# Designing a minibinder for an AU-1/ribonuclease E/G domain protein

The target is a bacterial RNA-binding protein AU-1/Ribonuclease E/G domain-containing protein.

Target sequence: MLEADSPHRLAWREWTTEATITRRKGCLDQEGIMDLVEYIKLPKVDTGMGFYFVEKTHALTAVDVNTGADTSMSAALKANIAMAKSLPRQLRLRGIGGQVIIDPAPMPKKDRRLLESVLKGAFRQDPVQTQILGWTALGLIELQRARTRAPLNL

Starting binder sequence: SRAELVLEAFRIALRFVRGNYGRFSRELKAALSRIKDPLVRREFVENVLDMILQKYRVEEELEEIRRRNGRVTMRDKEAVFDKYMRQFYSQ

The two are predicted to dock like this:
Amino acid sequence: MLEADSPHRLAWREWTTEATITRRKGCLDQEGIMDLVEYIKLPKVDTGMGFYFVEKTHALTAVDVNTGADTSMSAALKANIAMAKSLPRQLRLRGIGGQVIIDPAPMPKKDRRLLESVLKGAFRQDPVQTQILGWTALGLIELQRARTRAPLNL
Amino acid sequence: SRAELVLEAFRIALRFVRGNYGRFSRELKAALSRIKDPLVRREFVENVLDMILQKYRVEEELEEIRRRNGRVTMRDKEAVFDKYMRQFYSQ
Repeated sequence: MLEADSPHRLAWREWTTEATITRRKGCLDQEGIMDLVEYIKLPKVDTGMGFYFVEKTHALTAVDVNTGADTSMSAALKANIAMAKSLPRQLRLRGIGGQVIIDPAPMPKKDRRLLESVLKGAFRQDPVQTQILGWTALGLIELQRARTRAPLNL
Repeated sequence: SRAELVLEAFRIALRFVRGNYGRFSRELKAALSRIKDPLVRREFVENVLDMILQKYRVEEELEEIRRRNGRVTMRDKEAVFDKYMRQFYSQ
């Protein structure tokens, strides 16, 4: 049951009172917003705490995290956490499923559990099922994600 | 506030799903002209597009329920909406 007076509950009320949906192709092209769609699908994702790249290949999707100018260990952790919080949306918007490999910014092994916890929390909120398989021998994080159709055929 | 931006993004997404594409474009551009921070602007656009995506997912799952059960109850609608839309408001 949705909570009263929350933004989620307000959105539910708007949905249920006006829940007619039209499905038409090419609608975004007509209003000149395709530049925005193409921009948010570029590989680079700026987070304010660094950035990361999301690059789909034939076999897997690679995620590469960078701190930017500050190369300290605290900057690495912040960049990795910002990636972890935003990654599920990026995977949804890009229609990504299957194997995903994350190369986090270099950080001490003691911080791995924190990063895993943030990542698990972020994907728990994602309606698309993603399993965090753990760390590889090379210090990468491996995910297995359900494949879904991308309804935005842009 | 953040909650207000999320609700605005939701209303703009509703324009799109209901076929009000001119209003969608005008309202989206107007909102973006008021948002100065590039990170906030990106997040707003992502919210709008993600909400459009999730609304189609909601409709797909409700159609599956209708096929399986012969009808869709209000409880079904709440559960499916919550499943796909909670993420936008849980921060």

None of these binders has been made or assayed, so all structures and binding effects are computed predictions.

## Helix 3 and neighboring positions

Step 1 applies p.Arg42Gln + p.Met74Gln to the starting binder. Once this variant is adopted, the binder is predicted to hold the target more tightly. In helix 3, binder Arg42 hydrogen-bonds to the backbone of target Ile40 but lies near the positive target Arg94. Neutral Gln42 rests against target Tyr39 instead, while binder position 74 in helix 4 largely releases target Trp12. Relief of charge repulsion is a plausible cause, though neither edit is tested alone. Both enter the template, the best design so far, on which each step builds.

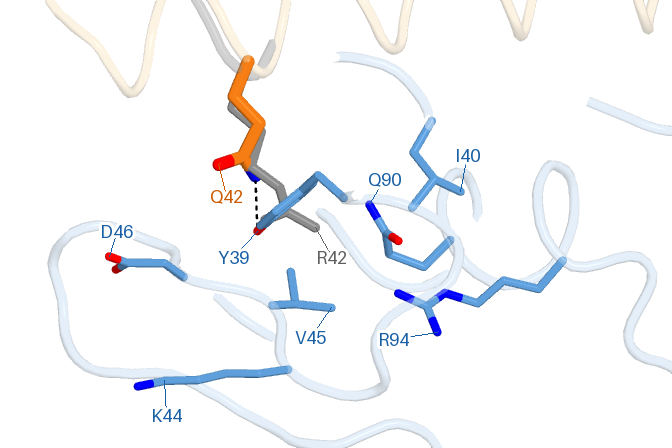
The p.Arg42Gln edit, with the old side chain gray, the new one orange, and target residues including Tyr39, Ile40 and Arg94 blue. The close-ups each come from a single predicted structure, whose polar contacts are dashed; only those that persist from model to model count as bonds in the text.

In step 2, p.Leu28Ala + p.Lys29Arg + p.Arg57Leu appears detrimental to predicted binding. Binder Arg29 gains a salt bridge to target Asp35, and Ala28, like the leucine it replaces, only grazes the target. In helix 3, Leu57 leans on target Arg92 but cannot keep arginine's hydrogen bond to the backbone of target Arg149. That loss may outweigh the new ion pair, and the template stands.

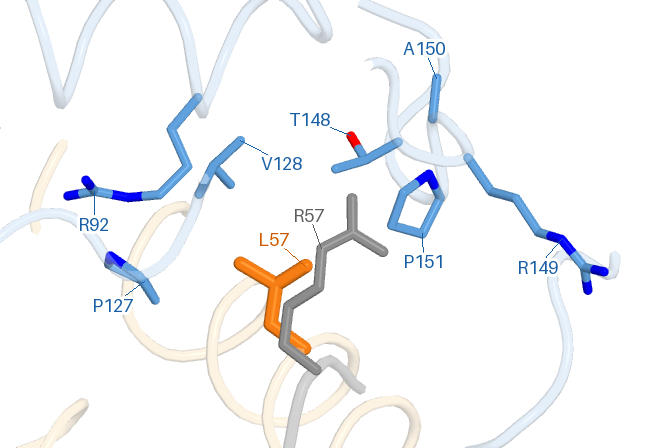
The p.Arg57Leu edit beside target Arg92, Pro127 and Arg149.

Step 3 introduces p.Leu7Ile + p.Arg57Gln + p.Arg86Leu, and the modelled grip on the target loosens sharply. Binder Ile7 adds contact with target Pro7, and binder Leu86 meets target His8. Gln57, shorter than arginine, gives up the bond to target Arg149 and merely brushes target Pro151. The repeated loss suggests that arginine's reach matters, although the companion edits may share responsibility. All are discarded.

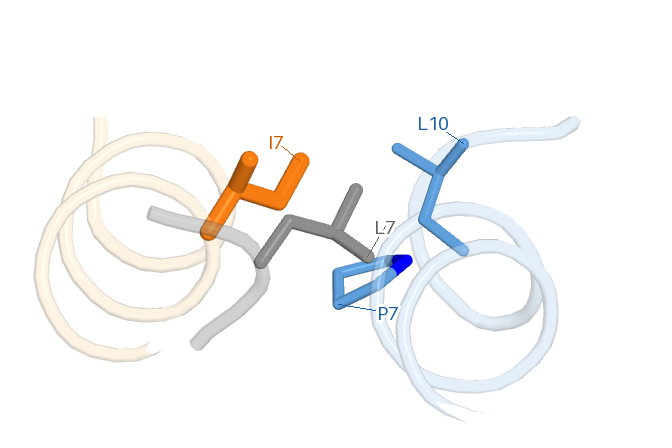
The p.Leu7Ile edit beside target Pro7 and Leu10.

## Helices 2 and 4

In step 4, p.Phe24Leu + p.Leu32Val + p.Lys83Ser seems to diminish predicted affinity greatly. Each side chain shrinks and loses a partner: binder position 24 leaves target Leu28, position 32 leaves target Leu36, and position 83 leaves target Pro127. Hydrophobic contact needs close approach, so even conservative shortening can leave a gap. The template keeps the longer residues.

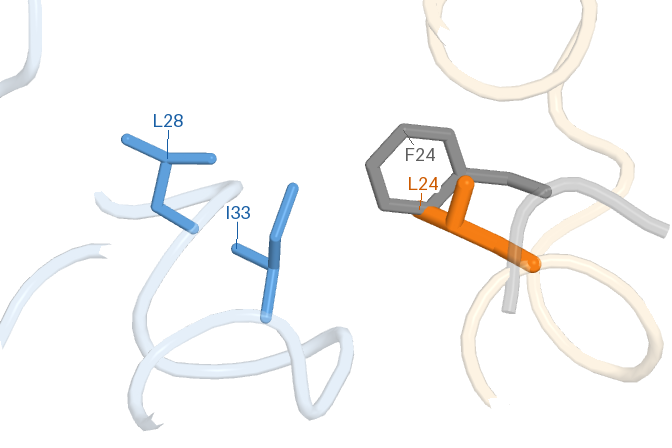
The p.Phe24Leu edit beside target Leu28 and Ile33.

Step 5 tests p.Leu28Phe + p.Lys83Glu. With these edits in place, the binder is expected to bind more loosely. Binder Phe28 covers target Ile33 and Val37, where leucine made only glancing contact with Ile33. However, binder Glu83 loses target Pro127, and binder Ile52 and Tyr56 part from target Leu152. The local gain apparently cannot offset losses elsewhere, and the pair is dropped.

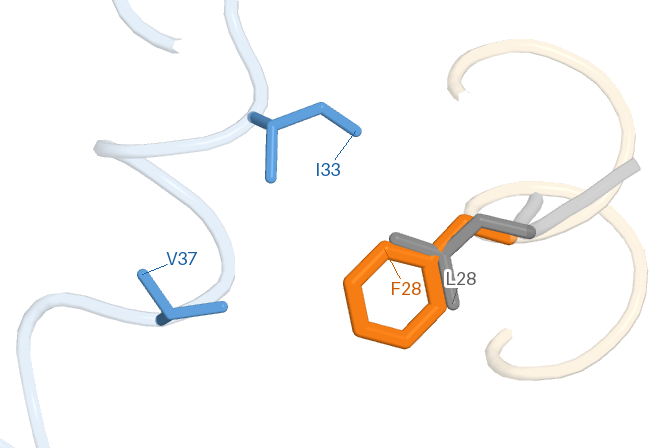
The p.Leu28Phe edit beside target Ile33 and Val37.

In step 6, p.Ser25His + p.Glu78Phe appears unfavorable to computed binding. Binder His25 gains a hydrogen bond to the backbone of target Glu31, and Phe78 lies against target Trp12 as glutamate did. These local contacts do not explain the decline, though others disappear, including that between binder Phe16 and target Cys27. Neither edit is kept.

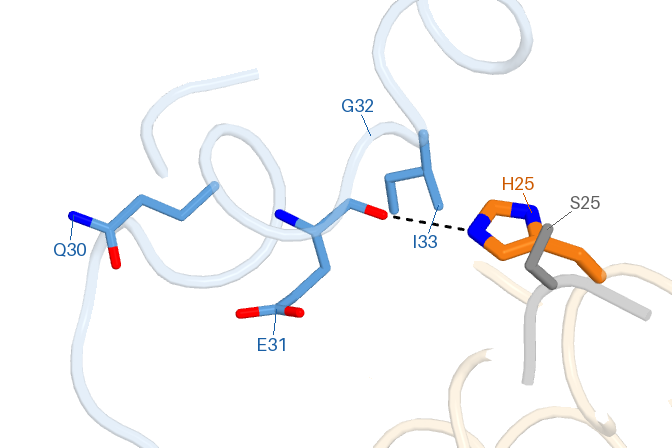
The p.Ser25His edit beside target Glu31, Gly32 and Ile33.

## Around the target's arginines and loops

Step 7 makes p.Glu46Met + p.Gln54Trp + p.Phe81Met, and the predicted grip slackens considerably. Binder Glu46 forms a salt bridge with target Arg89 and a hydrogen bond with target Gln90, both of which methionine forfeits. Binder Met81 retains target Trp12 but abandons target His8, Ala11 and Trp15. Either loss could be costly, and new contacts from binder Trp54 evidently do not compensate. The template is unchanged.

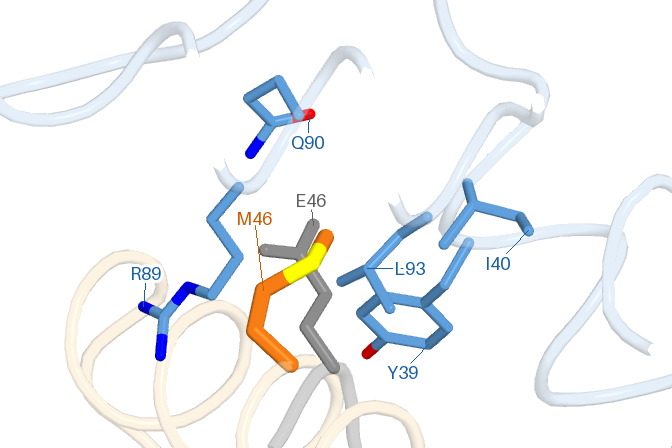
The p.Glu46Met edit beside target Arg89, Gln90 and Leu93.

In step 8, p.Arg18Gly + p.Leu39Met seems to lower modelled affinity. Binder Met39 touches the same target loop residues as leucine, Asp46 and Thr47. Binder Gly18 loses target Ala19, and its neighbors Leu14 and Phe16 also shed contacts. Glycine's flexibility may unsettle helix 1, but its effect is not isolated. Both edits are set aside.

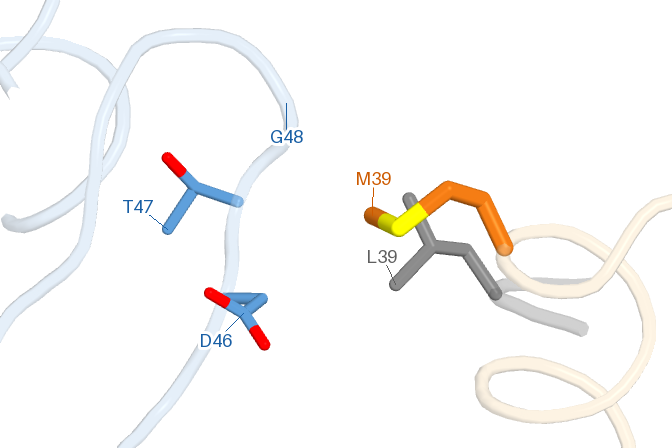
The p.Leu39Met edit beside target Asp46, Thr47 and Gly48.

Step 9 combines p.Phe24Ile + p.Glu78Val + p.Gln87Glu. Once these are installed, the binder is predicted to bind far more loosely. Binder Glu87 pairs with target Arg89 and Arg92, a sensible match of charges. Yet binder Ile24 withdraws from target Leu28 and Ile33, and binder Val78 from target Trp12. Salt bridges pay a price for displacing water and may not repay the lost packing. The variant is rejected.

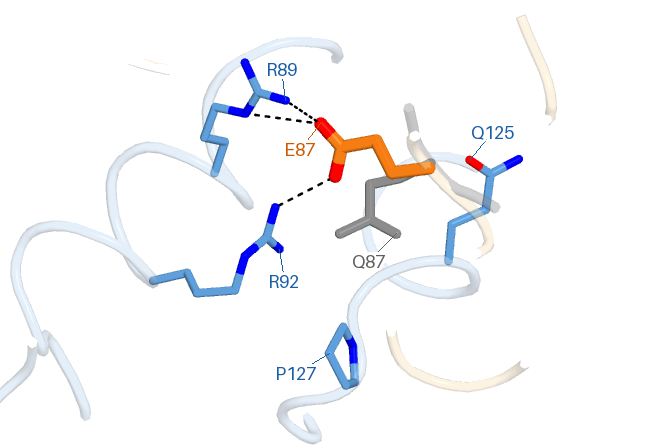
The p.Gln87Glu edit beside target Arg89, Arg92 and Gln125.

## Helix 3 and the target's C-terminal region

In step 10, p.Tyr21Pro + p.Gln42Arg + p.Tyr56Asn appears harmful to predicted binding. Binder Pro21 loses tyrosine's hydrogen bond to target Thr22. Binder Asn56 bonds to target Arg23 but no longer reaches target Ile21 or Leu152. Restoring binder Arg42 again places a positive charge near target Arg94, which fits the repulsion inferred in step 1 without proving it. None of these edits is retained.

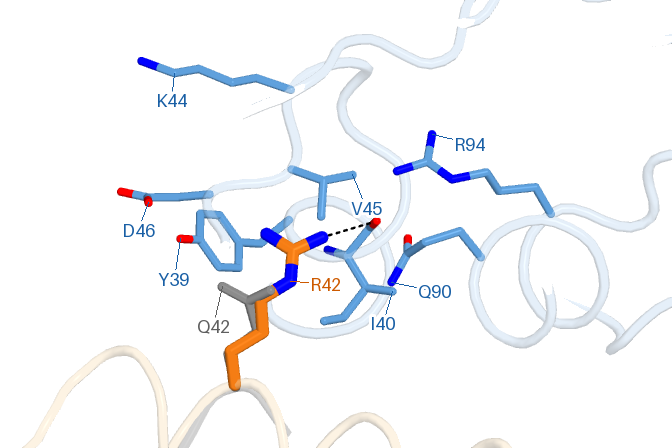
The p.Gln42Arg edit beside target Tyr39, Ile40 and Arg94.

Step 11 introduces p.Phe24Trp + p.Leu53Tyr, and the computed grip weakens markedly. Binder Trp24 trades target Leu28 for Leu36. Binder Tyr53 adds target Pro151, while its neighbors Ile52 and Tyr56 lose target Leu152. The larger rings may disturb the surrounding fit, so added bulk need not improve packing. The template stays as it is.

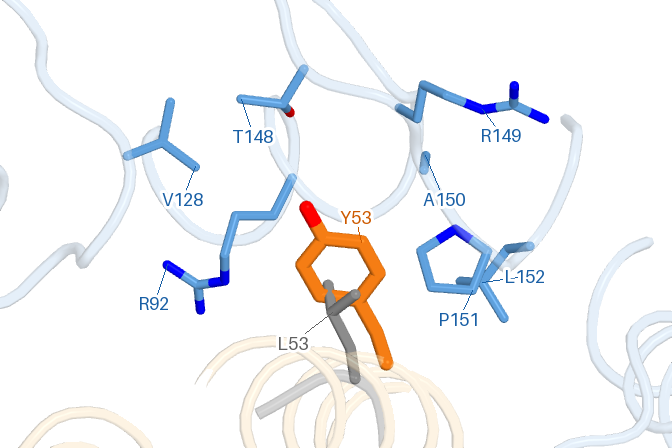
The p.Leu53Tyr edit beside target Arg92, Pro151 and Leu152.

In step 12, p.Leu49Thr + p.Arg57Gln + p.Glu59Asp seems to reduce predicted affinity severely. Binder Leu49 sits against the nonpolar target Val37 and Ile40, whereas the smaller, polar threonine meets target Leu93. Binder Gln57 has no lasting partner, and Asp59 moves from target Ile21 to Thr20. The whole binder shifts on the target, suggesting that some of the replaced residues help to seat it. The edits are abandoned.

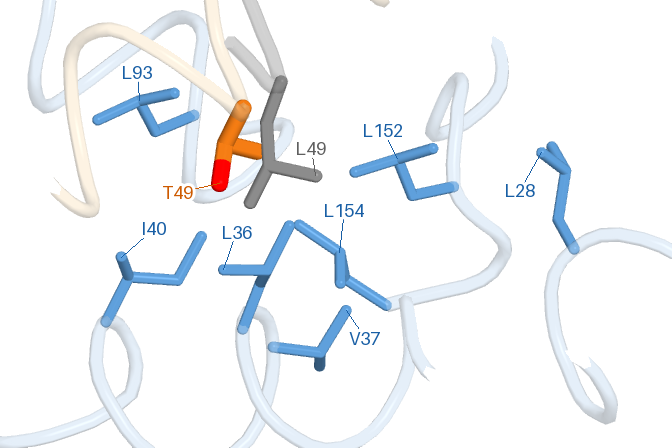
The p.Leu49Thr edit beside target Val37, Ile40 and Leu93.

## The binder's aromatic positions

Step 13 tests p.Phe24Leu + p.Glu78Met. With this pair in place, the binder is expected to hold the target more loosely. As in step 4, binder Leu24 keeps target Ile33 but misses target Leu28, while Met78 exchanges target Trp12 for Arg13. Every replacement for binder Phe24 has lost target Leu28, which suggests a preference for phenylalanine's shape, although each came with other edits. The template is retained.

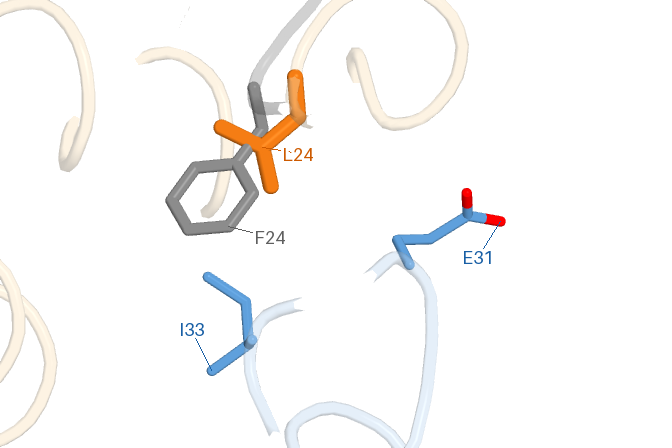
The p.Phe24Leu edit beside target Glu31 and Ile33, with the old binder superimposed on the new pose.

In step 14, p.Phe10Ile + p.Phe81Leu appears detrimental to modelled binding. Binder Ile10 keeps target Ala11 and adds target Pro7. Binder Leu81 still meets target Trp12 and Trp15 but loses target His8 and Ala11. A broad ring probably spans these turns of the target helix better than leucine can. Both phenylalanines stay.

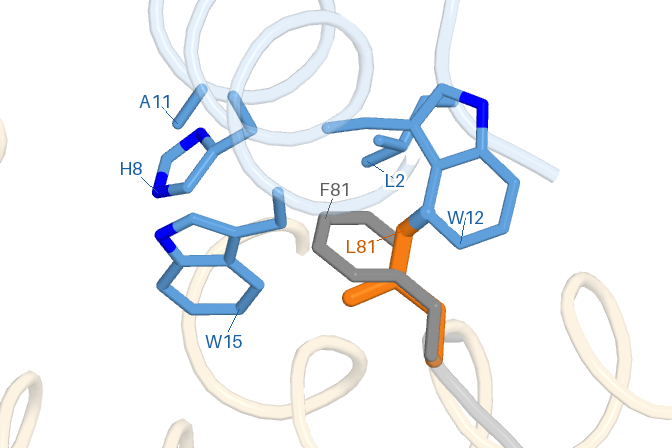
The p.Phe81Leu edit beside target His8, Ala11, Trp12 and Trp15.

Step 15 makes p.Asp50Asn + p.Phe81Tyr, and the predicted grip loosens greatly. At binder position 50, a salt bridge to target Arg92 becomes a hydrogen bond from a neutral amide. Binder Tyr81 gains target Thr16 but, like methionine and leucine, loses target His8 and Ala11. An aromatic ring alone thus seems insufficient to preserve the fit, though the lost charge could also explain the decline. Neither edit advances.

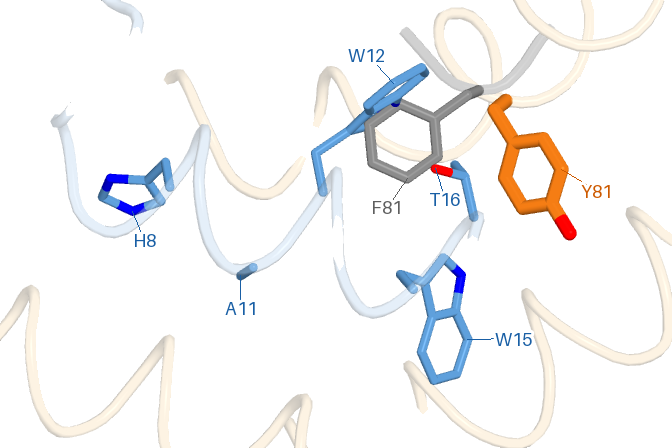
The p.Phe81Tyr edit beside target His8, Ala11, Trp12, Trp15 and Thr16.

In step 16, p.Val45Leu + p.Lys55Phe + p.Tyr89Phe seems to enhance predicted affinity. Binder Leu45 keeps target Leu36 and extends to target Val37. Binder Phe55 loses target Ile21 but offers target Trp15 a ring in place of a charged chain. Binder Phe89 gives up a hydrogen bond to the backbone of target Pro7, stays against that residue and His8, and adds target Ala11. Better matching of nonpolar surfaces may explain the gain, which belongs to the edits jointly. All three join the template.

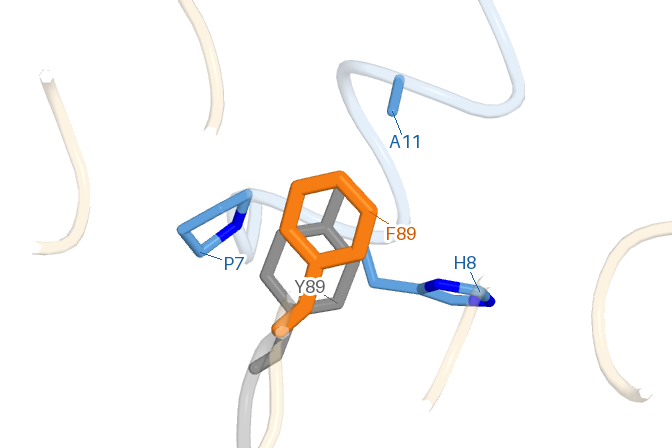
The p.Tyr89Phe edit beside target Pro7, His8 and Ala11.

## The whole interface

The best design overall carries p.Arg42Gln + p.Val45Leu + p.Lys55Phe + p.Met74Gln + p.Tyr89Phe, from steps 1 and 16. It is predicted to bind better than the starting binder, and its interface is modelled with confidence.

Final binder sequence: SRAELVLEAFRIALRFVRGNYGRFSRELKAALSRIKDPLVRQEFLENVLDMILQFYRVEEELEEIRRRNGRVTQRDKEAVFDKYMRQFFSQ

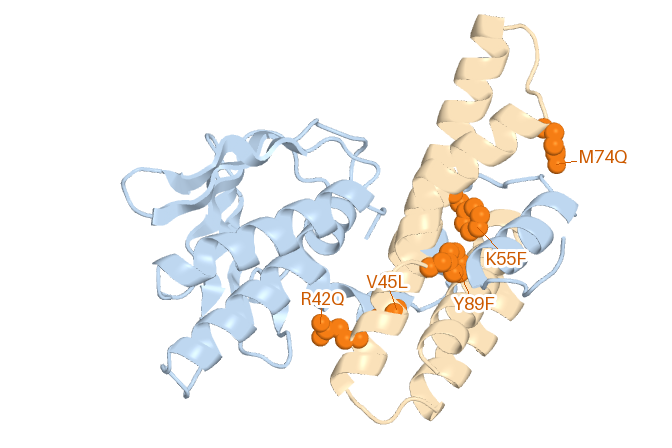
The final complex, with the target pale blue, the binder pale orange, and side chains that differ from the start as orange spheres.

The predictions favor a binder that fits the target's nonpolar surfaces closely, although grouped edits make each positional preference an inference. The target helix from Pro7 to Trp15 suits phenylalanine at binder positions 10, 55, 81 and 89. The target surface from Leu28 to Val37 suits phenylalanine at binder position 24 and leucine at 28, 32, 45 and 49. Binder Tyr21, Leu53 and Tyr56 extend the contact surface.

Among polar positions, the predictions favor acidic binder residues at 46 and 50, opposite target Arg89 and Arg92, and neutral glutamine at 42. They also favor keeping binder Arg57, though its backbone hydrogen bond is not evident in the final complex. They disfavor a positive charge near target Arg94, replacing binder Phe24 or Phe81 even with similar residues, shortening binder Leu32 or Leu49, and adding a local contact at the expense of packing elsewhere.